The target is a bacterial protein containing an Fe2OG dioxygenase domain, a fold whose members typically use iron and 2-oxoglutarate to oxidize their substrates. The site is a largely hydrophobic face of β-sheet, with an exposed strand edge on one side and polar loops around the rim.

Target sequence: MPRQRKNFIHCPESVDHYTCLINRYQTGAGMGLHQDKDEQDLGAPIVSVTLGAPITFLFGGVLRTDKPSRWLLEHGDVVVWGGVSRLYFHGVAPLGKRASHAATGAVRYNLTFRRVVG

Starting design, a 69-residue minibinder: MLRIYKLRAVDTSDPEYIERIRRILEDAFDGVRVRFEIIDGPTLRLTFERRPPDAGEDERRVITFDIRL

The two are predicted to dock like this:
Amino acid sequence: MPRQRKNFIHCPESVDHYTCLINRYQTGAGMGLHQDKDEQDLGAPIVSVTLGAPITFLFGGVLRTDKPSRWLLEHGDVVVWGGVSRLYFHGVAPLGKRASHAATGAVRYNLTFRRVVG
Amino acid sequence: MLRIYKLRAVDTSDPEYIERIRRILEDAFDGVRVRFEIIDGPTLRLTFERRPPDAGEDERRVITFDIRL
């Protein structure tokens, strides 16, 4: 399992709030198919930035049992999903045994930006 | 809709890369201006600035948070 930290940003006198969730993946760490549905503003997309070691992103559909497509994410790559796909199941396969990057070693960081309405 | 941007970053401190990230965030979160910089080794600074309303109020809303890796 990755280690997580969440950064909350409060905009005074506004319903628009933002978070940046940081996940740190070590060798063998992954995240099973899940939905991001804790937020109340499902009209805003998710922006996900990968830093460090490469990882396989899994992007499914409305049902947990939908077969996910697989996408290699490398240092600096960005994934955005929203609209009809905002609630699609997604995850990442475990970080490979040989996956590394010069900037981070055998570690991947993921920055997930979301708009939250309070 | 899923969009994957294969930016092929050699160096995430590159101004061209930073500009691409800024535009992606601003497109995704309409009405927000974003500033992105690296300040101390593992710390990134992202500033989200809400675009001022057109209604004549002279208020600026700036959202800044530091990300420690």
């Amino acid at each position: 399992m990755p280690r997580q930290r969440k950064n909350f940003i409060h905009c005074p006198e506004s319903v628009d709030h933002y978070t940046c969730l940081i996940n740190r993946y070590q060798t063998g760490a992954g995240m099973g198919l899940h939905q991001d549905k804790d937020e109340q503003d499902l009209g805003a997309p998710i922006v996900s930035v990968t830093l460090g070691a490469p990882i396989t992103f899994l992007f499914g559909g409305v049902l947990r049992t939908d077969k996910p497509s697989r996408w290699l994410l490398e240092h600096g790559d960005v994934v955005v999903w929203g609209g009809v796909s905002r609630l699609y199941f997604h995850g990442v396969a475990p970080l490979g045994k040989r996956a590394s990057h010069a900037a981070t070693g055998a570690v991947r960081y993921n920055l997930t930006f979301r708009r939250v309405v309070g | 809709m899923l969009r994957i941007y294969k930016l092929r970053a050699v160096d995430t401190s590159d101004p061209e890369y930073i500009e691409r990230i800024r535009r992606i965030l601003e497109d995704a979160f309409d009405g927000v201006r974003v500033r992105f910089e690296i300040i101390d080794g593992p710390t990134l600074r992202l500033t989200f600035e809400r675009r001022p309303p057109d209604a004549g109020e002279d208020e600026r809303r700036v959202i800044t948070f530091d990300i420690r890796l």

At the start, the binder's first strand pairs with the target's edge through backbone hydrogen bonds to Val78, Val80 and Gly82. Its helix covers target Val47 and Phe113, while its third and fourth strands reach across target Tyr18, Cys20 and Ile22. All structures and binding outcomes described here are computational predictions, and none has been measured.

The first variant combines Y17E and I24M in the helix with R68A in the fourth strand, and predicted affinity is much lower. In the starting design, Tyr17 hydrogen-bonds to the backbone of target Gly76, Ile24 rests against target Val78, and the backbone of Arg68 bonds to target Arg5. The variant cannot be placed reliably on the target, so its contacts are unknown and no one substitution can be blamed.

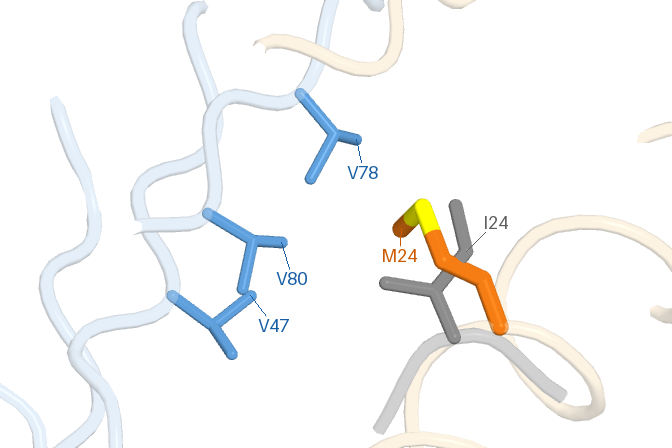
I24M laid onto the earlier pose near target Val47, Val78 and Val80, with the old side chain gray, the new one orange and target residues blue. Only one of the repeated predictions is pictured each time, with dashes for its possible hydrogen bonds; the text follows the consensus of the predictions, so the two can differ.

The loop substitutions A9P and V32S, with D66E in the fourth strand, are predicted to be very harmful. Ser32 trades valine's nonpolar contact with target Tyr18 for a hydrogen bond, and the other two positions lose their faint contacts. Binder Leu7 also loses its backbone bond to target Asp77, possibly because the nearby proline reshapes that loop.

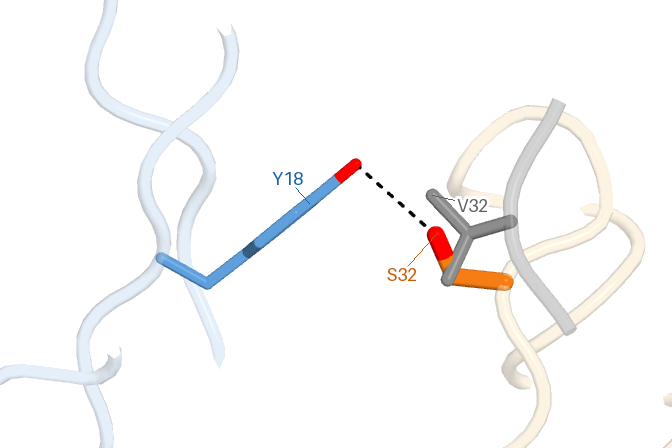
V32S beside target Tyr18.

Predicted affinity is lower with V32Y in the loop after the helix and R68E and L69F at the C-terminus. Tyr32 keeps the contact with target Tyr18 and adds a hydrogen bond to target Asp16. Position 69 moves from target Tyr109 to Leu51, and position 68 loses its backbone bond to target Arg5. Disturbing the tail may cost more than the new contacts return.

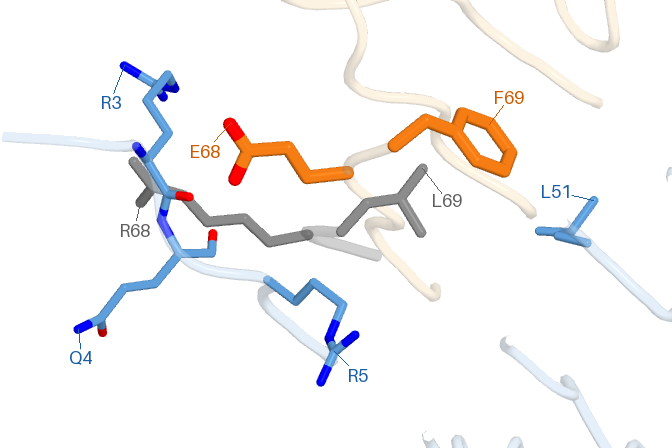
L69F and R68E near target Arg3, Arg5 and Leu51, with the old binder laid onto the new pose.

R3W, alone in the first strand, is predicted to be very harmful. Tryptophan keeps the backbone pairing that arginine makes with target Val80 and even adds side-chain contact with that residue. The contacts therefore do not explain the loss, though the result suggests that this position needs something beyond its backbone bond.

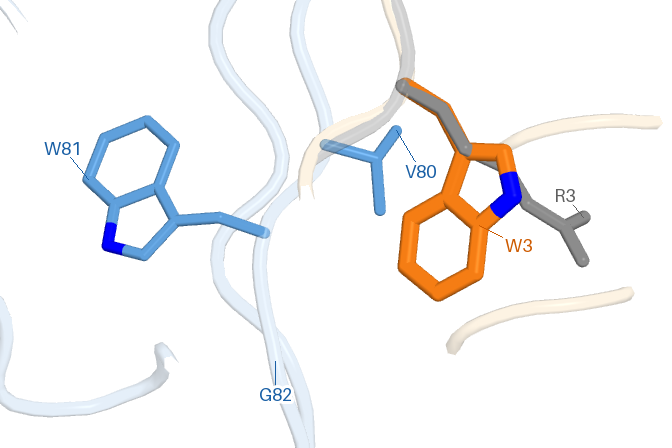
R3W alongside target Val80, Trp81 and Gly82.

Pairing D30G, just after the helix, with R61L in the fourth strand gives lower predicted affinity. Gly30 gives up a marginal contact with target Arg115, and position 61 shifts from target Cys11 to Pro12. Both substitutions remove a charge near an opposite one on the target, Arg115 and Glu13 respectively, so weaker electrostatic attraction is a plausible cause.

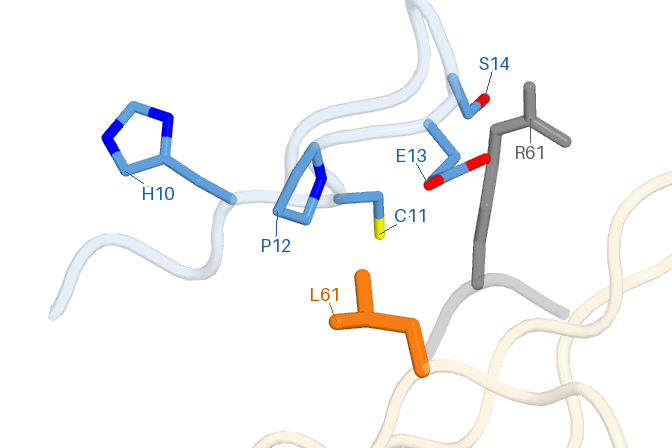
R61L beside the target loop from His10 to Ser14.

The combination of V10F in the first loop, I21V in the helix and R50Y in the third strand is predicted to be helpful. Arg50's salt bridge to target Asp16 gives way to a tyrosine that lies against target Cys11, Pro12 and Ser14 and hydrogen-bonds to the Pro12 backbone. A ring tipped with a hydroxyl seems well suited to this loop, which offers both nonpolar surface and backbone polar groups. Binder Phe10 makes no lasting contact and Val21 only grazes target Val78, but binder Phe36 and Leu44 now reach target Leu111, so the credit cannot be assigned to one substitution. All three carry forward into the running best.

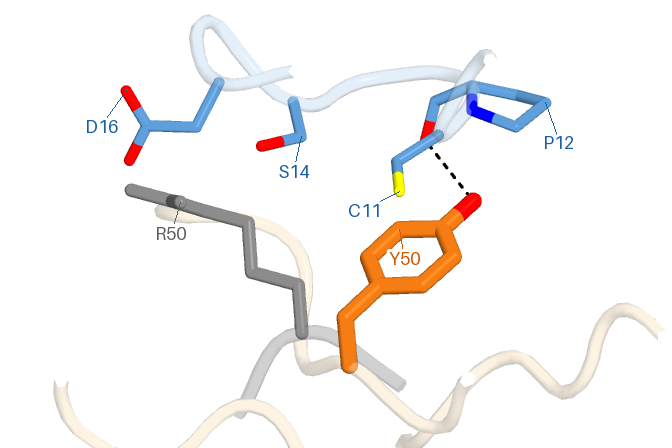
R50Y with target Cys11, Pro12, Ser14 and Asp16.

On this new background, G31R in the loop after the helix lowers predicted affinity. Glycine has no stable target contact, and arginine only brushes target Asp16 and Tyr18, forming no salt bridge. Binder Pro52 also loses contact with target Glu13. The turn may depend on glycine's backbone freedom.

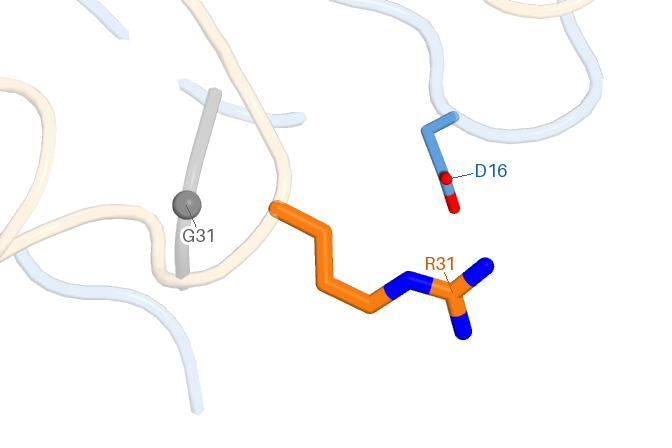
G31R near target Asp16.

R8E in the first loop and F29I in the helix together make predicted affinity much lower. In the running best, the Arg8 backbone bonds to target Asp77, and Phe29 sits among target Tyr18, Val47, Phe113, Arg114 and Arg115. No dependable binding geometry emerges for the variant. Isoleucine may be unable to fill the ring's space, and glutamate may be repelled by the nearby acidic residues, but these effects cannot be separated.

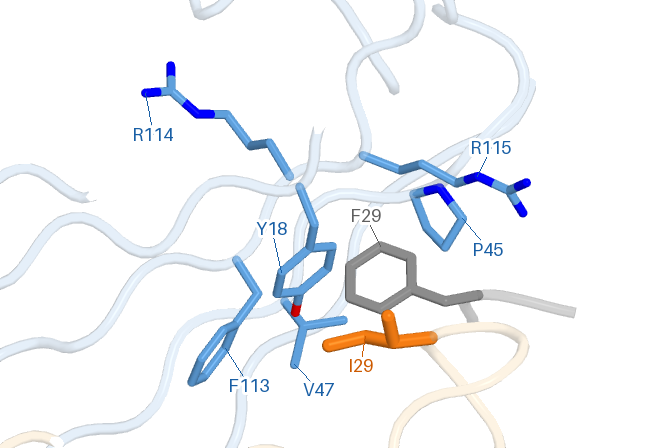
F29I among target Tyr18, Pro45, Val47, Phe113, Arg114 and Arg115.

A variant with L7Y in the first loop, A28D in the helix and F48Y in the third strand has far lower predicted affinity. Beforehand, the Leu7 backbone bonds to target Asp77, Ala28 skims target Pro45 and Val47, and Phe48 contacts target Ile9 and Tyr18. The variant's placement is too uncertain to read. Bringing a carboxylate and a hydroxyl against largely nonpolar surface could carry a desolvation cost.

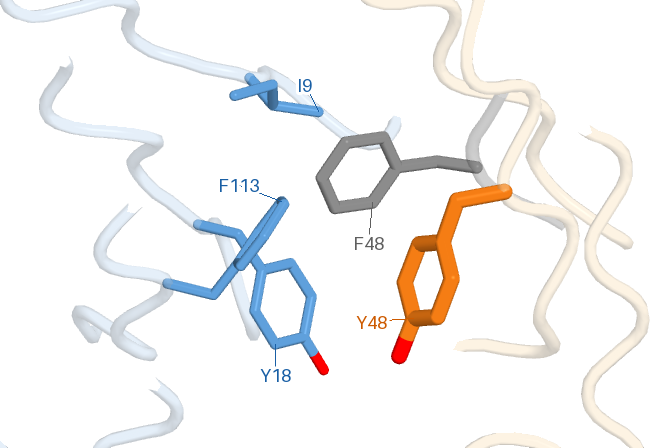
F48Y laid onto the earlier pose near target Ile9, Tyr18 and Phe113.

R8Q in the first loop, F48S in the third strand and I67L in the fourth are jointly predicted to be harmful. Gln8 keeps the backbone bond to target Asp77 and adds a hydrogen bond to target Glu74, while position 67 stays on target Ile22 and exchanges Asn7 for Leu111. Ser48, however, loses target Tyr18 and scarcely reaches Ile9, and binder Phe36 and Leu46 lose contacts too. Thinner hydrophobic coverage probably outweighs the polar gains.

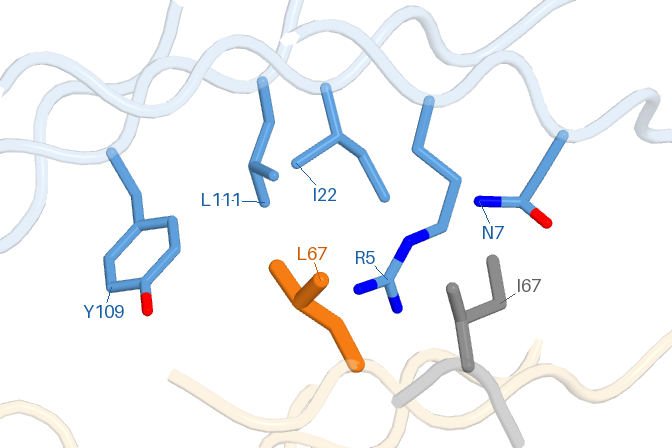
I67L with target Asn7, Ile22, Tyr109 and Leu111.

With L2F and L69S, at opposite ends of the binder, predicted affinity is much lower. Phe2 retains leucine's contacts with target Phe59 and Trp71 and adds Phe57 and Val79. Ser69 largely abandons the surface that leucine covers on target Ile22 and Tyr109. Either the loss at the tail or the extra bulk in the first strand could be responsible.

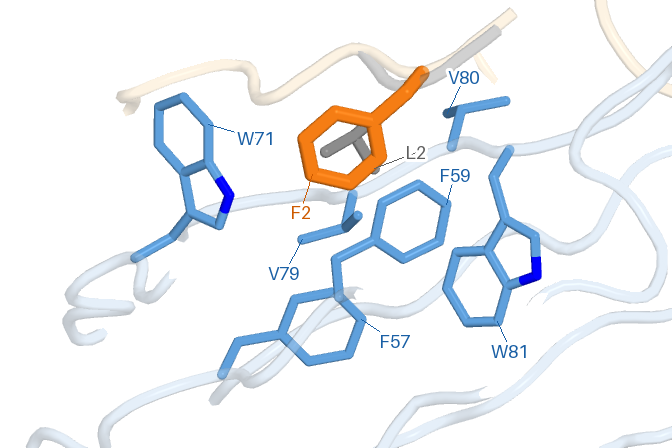
L2F among target Phe57, Phe59, Trp71 and Val79.

R3Y in the first strand with L44F in the third is predicted to be very harmful. Arg3 normally pairs with the backbone of target Val80, and Leu44 touches target Leu111. The variant yields no trustworthy complex. The result agrees with R3W, although crowding by the larger Phe44 could also contribute.

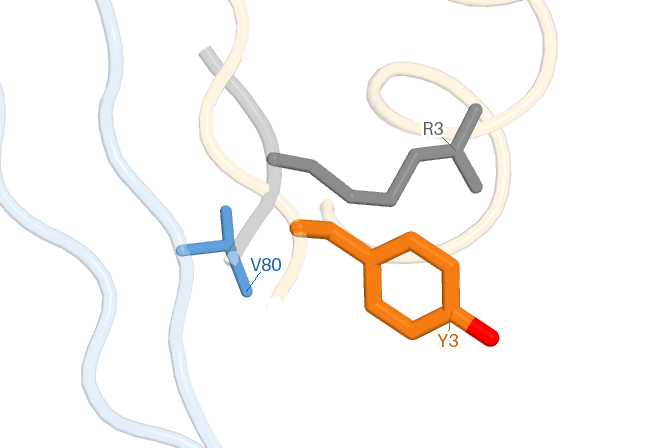
R3Y beside target Val80.

Predicted affinity is far lower for R3L in the first strand combined with Y17H in the helix. The original residues hold the target's edge at Val80 and Gly76, and after their replacement the binder finds no well-defined position. Histidine may be too short to reproduce tyrosine's hydrogen bond, but since replacing binder Arg3 can be costly by itself, the share due to Y17H is unknown.

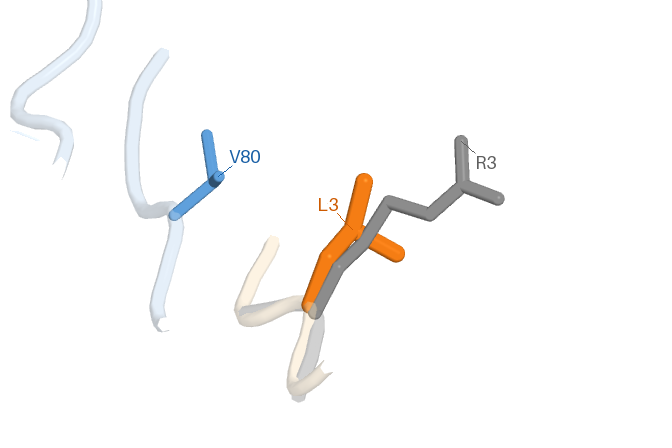
R3L beside target Val80.

L25I, a single substitution in the helix, gives higher predicted affinity and joins the running best. Leucine sits firmly against target Val47 and Phe113, whereas isoleucine meets them only lightly. The binder shifts, and its Tyr50 gains a hydrogen bond to target His17 and contact with Tyr18, while its Phe29 and Phe36 give up some contacts. The β-branched side chain may help by changing how the whole binder settles, since local packing does not account for the gain.

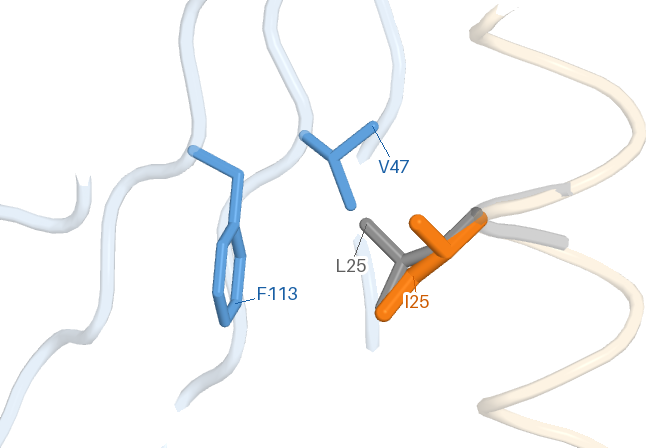
L25I with target Val47 and Phe113.

A9L and F10T in the first loop, together with Y17R in the helix, are predicted to be very harmful. In the running best, Ala9 pairs backbone to backbone with target His75, Phe10 has no persistent contact, and Tyr17 both touches and hydrogen-bonds to target Gly76. The variant's binding mode is unresolved, as with the earlier Tyr17 replacements, which casts suspicion on that position without isolating it.

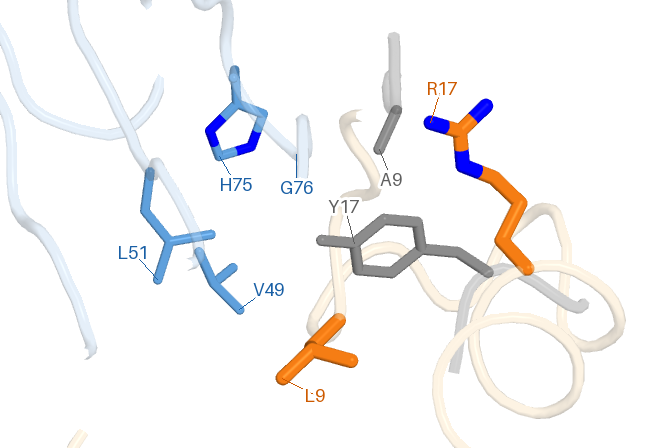
A9L and Y17R laid onto the earlier pose, with target Val49, Leu51, His75 and Gly76.

Combining L2F in the first strand with A28K in the helix leaves predicted affinity much lower. Leu2 lies against target Phe59 and Trp71, and Ala28 is just within reach of target Pro45, Val47 and Val80. No reliable arrangement is found for the variant. Lysine, like aspartate earlier, may be a poor match for that nonpolar patch, but L2F has also appeared in a large predicted loss.

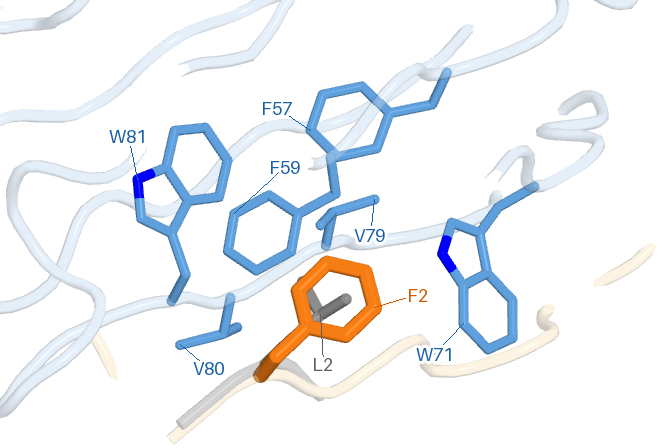
L2F near target Phe57, Phe59, Trp71 and Val79.

By itself, F48M in the third strand is predicted to be harmful. Methionine touches the same target residues as phenylalanine, Tyr18 and Phe113, while binder Phe65 loses its contact with Tyr18. A rigid, nonpolar ring may fit these aromatic neighbors better than a flexible chain, a reading also compatible with the serine and tyrosine variants.

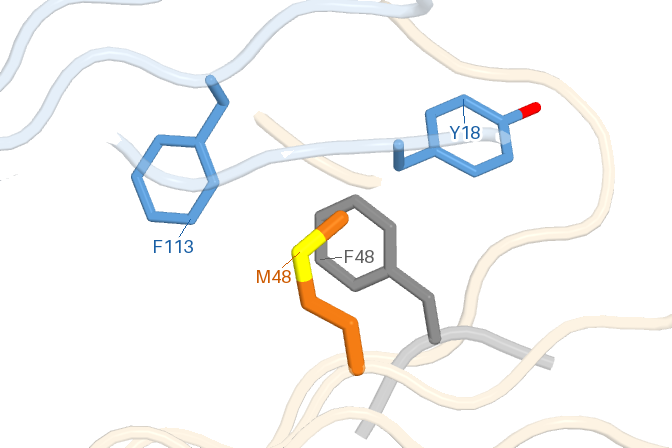
F48M with target Tyr18 and Phe113.

T43I in the third strand and F65Q in the fourth yield higher predicted affinity, and both are kept. Position 43 has no stable target contact before or after. Phe65 lies on target Tyr18, Thr19, Cys20 and Phe113, whereas Gln65 hydrogen-bonds to target Asn7 and the backbone of Phe8, polar partners that suit an amide. The binder shifts, bringing its Ile25, Val34 and Phe36 onto target Val47, Phe113 and Val49 respectively, though its Leu2 loses target Trp71. The new bonds and repacking may explain the gain, but strand-favoring Ile43 could also help by stabilizing the binder.

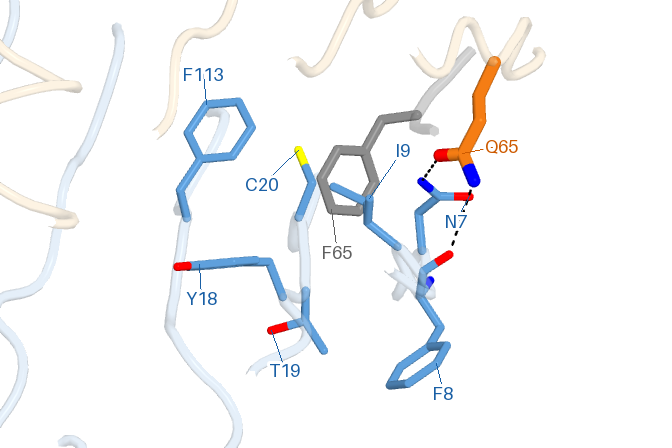
F65Q with target Asn7, Phe8, Tyr18, Cys20 and Phe113.

The best design overall carries V10F, I21V, L25I, T43I, R50Y and F65Q. Its predicted affinity is much higher than that of the starting design, and its interface is modelled with confidence.

Final sequence: MLRIYKLRAFDTSDPEYIERVRRIIEDAFDGVRVRFEIIDGPILRLTFEYRPPDAGEDERRVITQDIRL

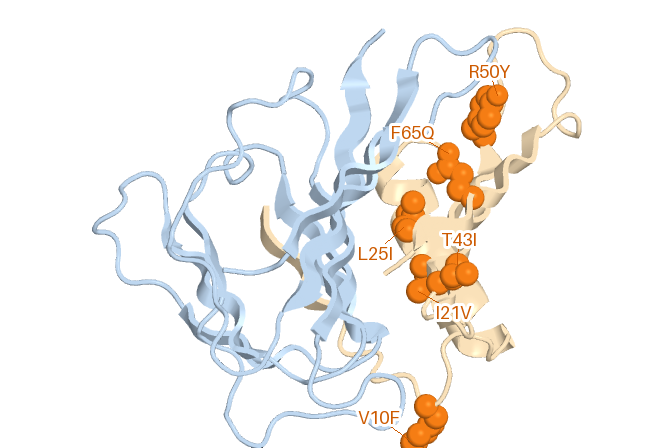
The final complex, with the target pale blue, the binder pale orange and side chains that differ from the start as orange spheres.

The predictions favor a binder that extends the target's sheet and covers its hydrophobic face. Binder residues 1, 3 and 5 pair with target Gly82, Val80 and Val78, and the following loop adds backbone bonds to target Asp77 and His75, with binder Lys6 forming salt bridges to target Glu74 and Asp77. Along this edge, the binder does best with arginine at position 3. Leucine at 2 and tyrosine at 17 also look worth keeping, though that evidence comes only from combined substitutions.

Across the face, the favored binder side chains are nonpolar and closely fitted: isoleucine at 25 against target Val47, phenylalanine at 29 and 48 around target Tyr18, a small alanine at 28, and Phe36, Leu44 and Leu46 over the neighboring strands. At the rim, the favored design uses neutral hydrogen-bonding groups, with Tyr50 at target Pro12 and Gln65 at target Asn7 and Phe8, each introduced alongside other substitutions.

The predictions argue against hydrophobic or aromatic replacements for binder Arg3, arginine in place of Gly31, and loss of the Phe48 ring. Less directly, they disfavor charge at position 28 and changes to the binder's Arg68 and Leu69. Added contact alone is a poor guide on this target, since several variants gain contacts while their predicted affinity falls.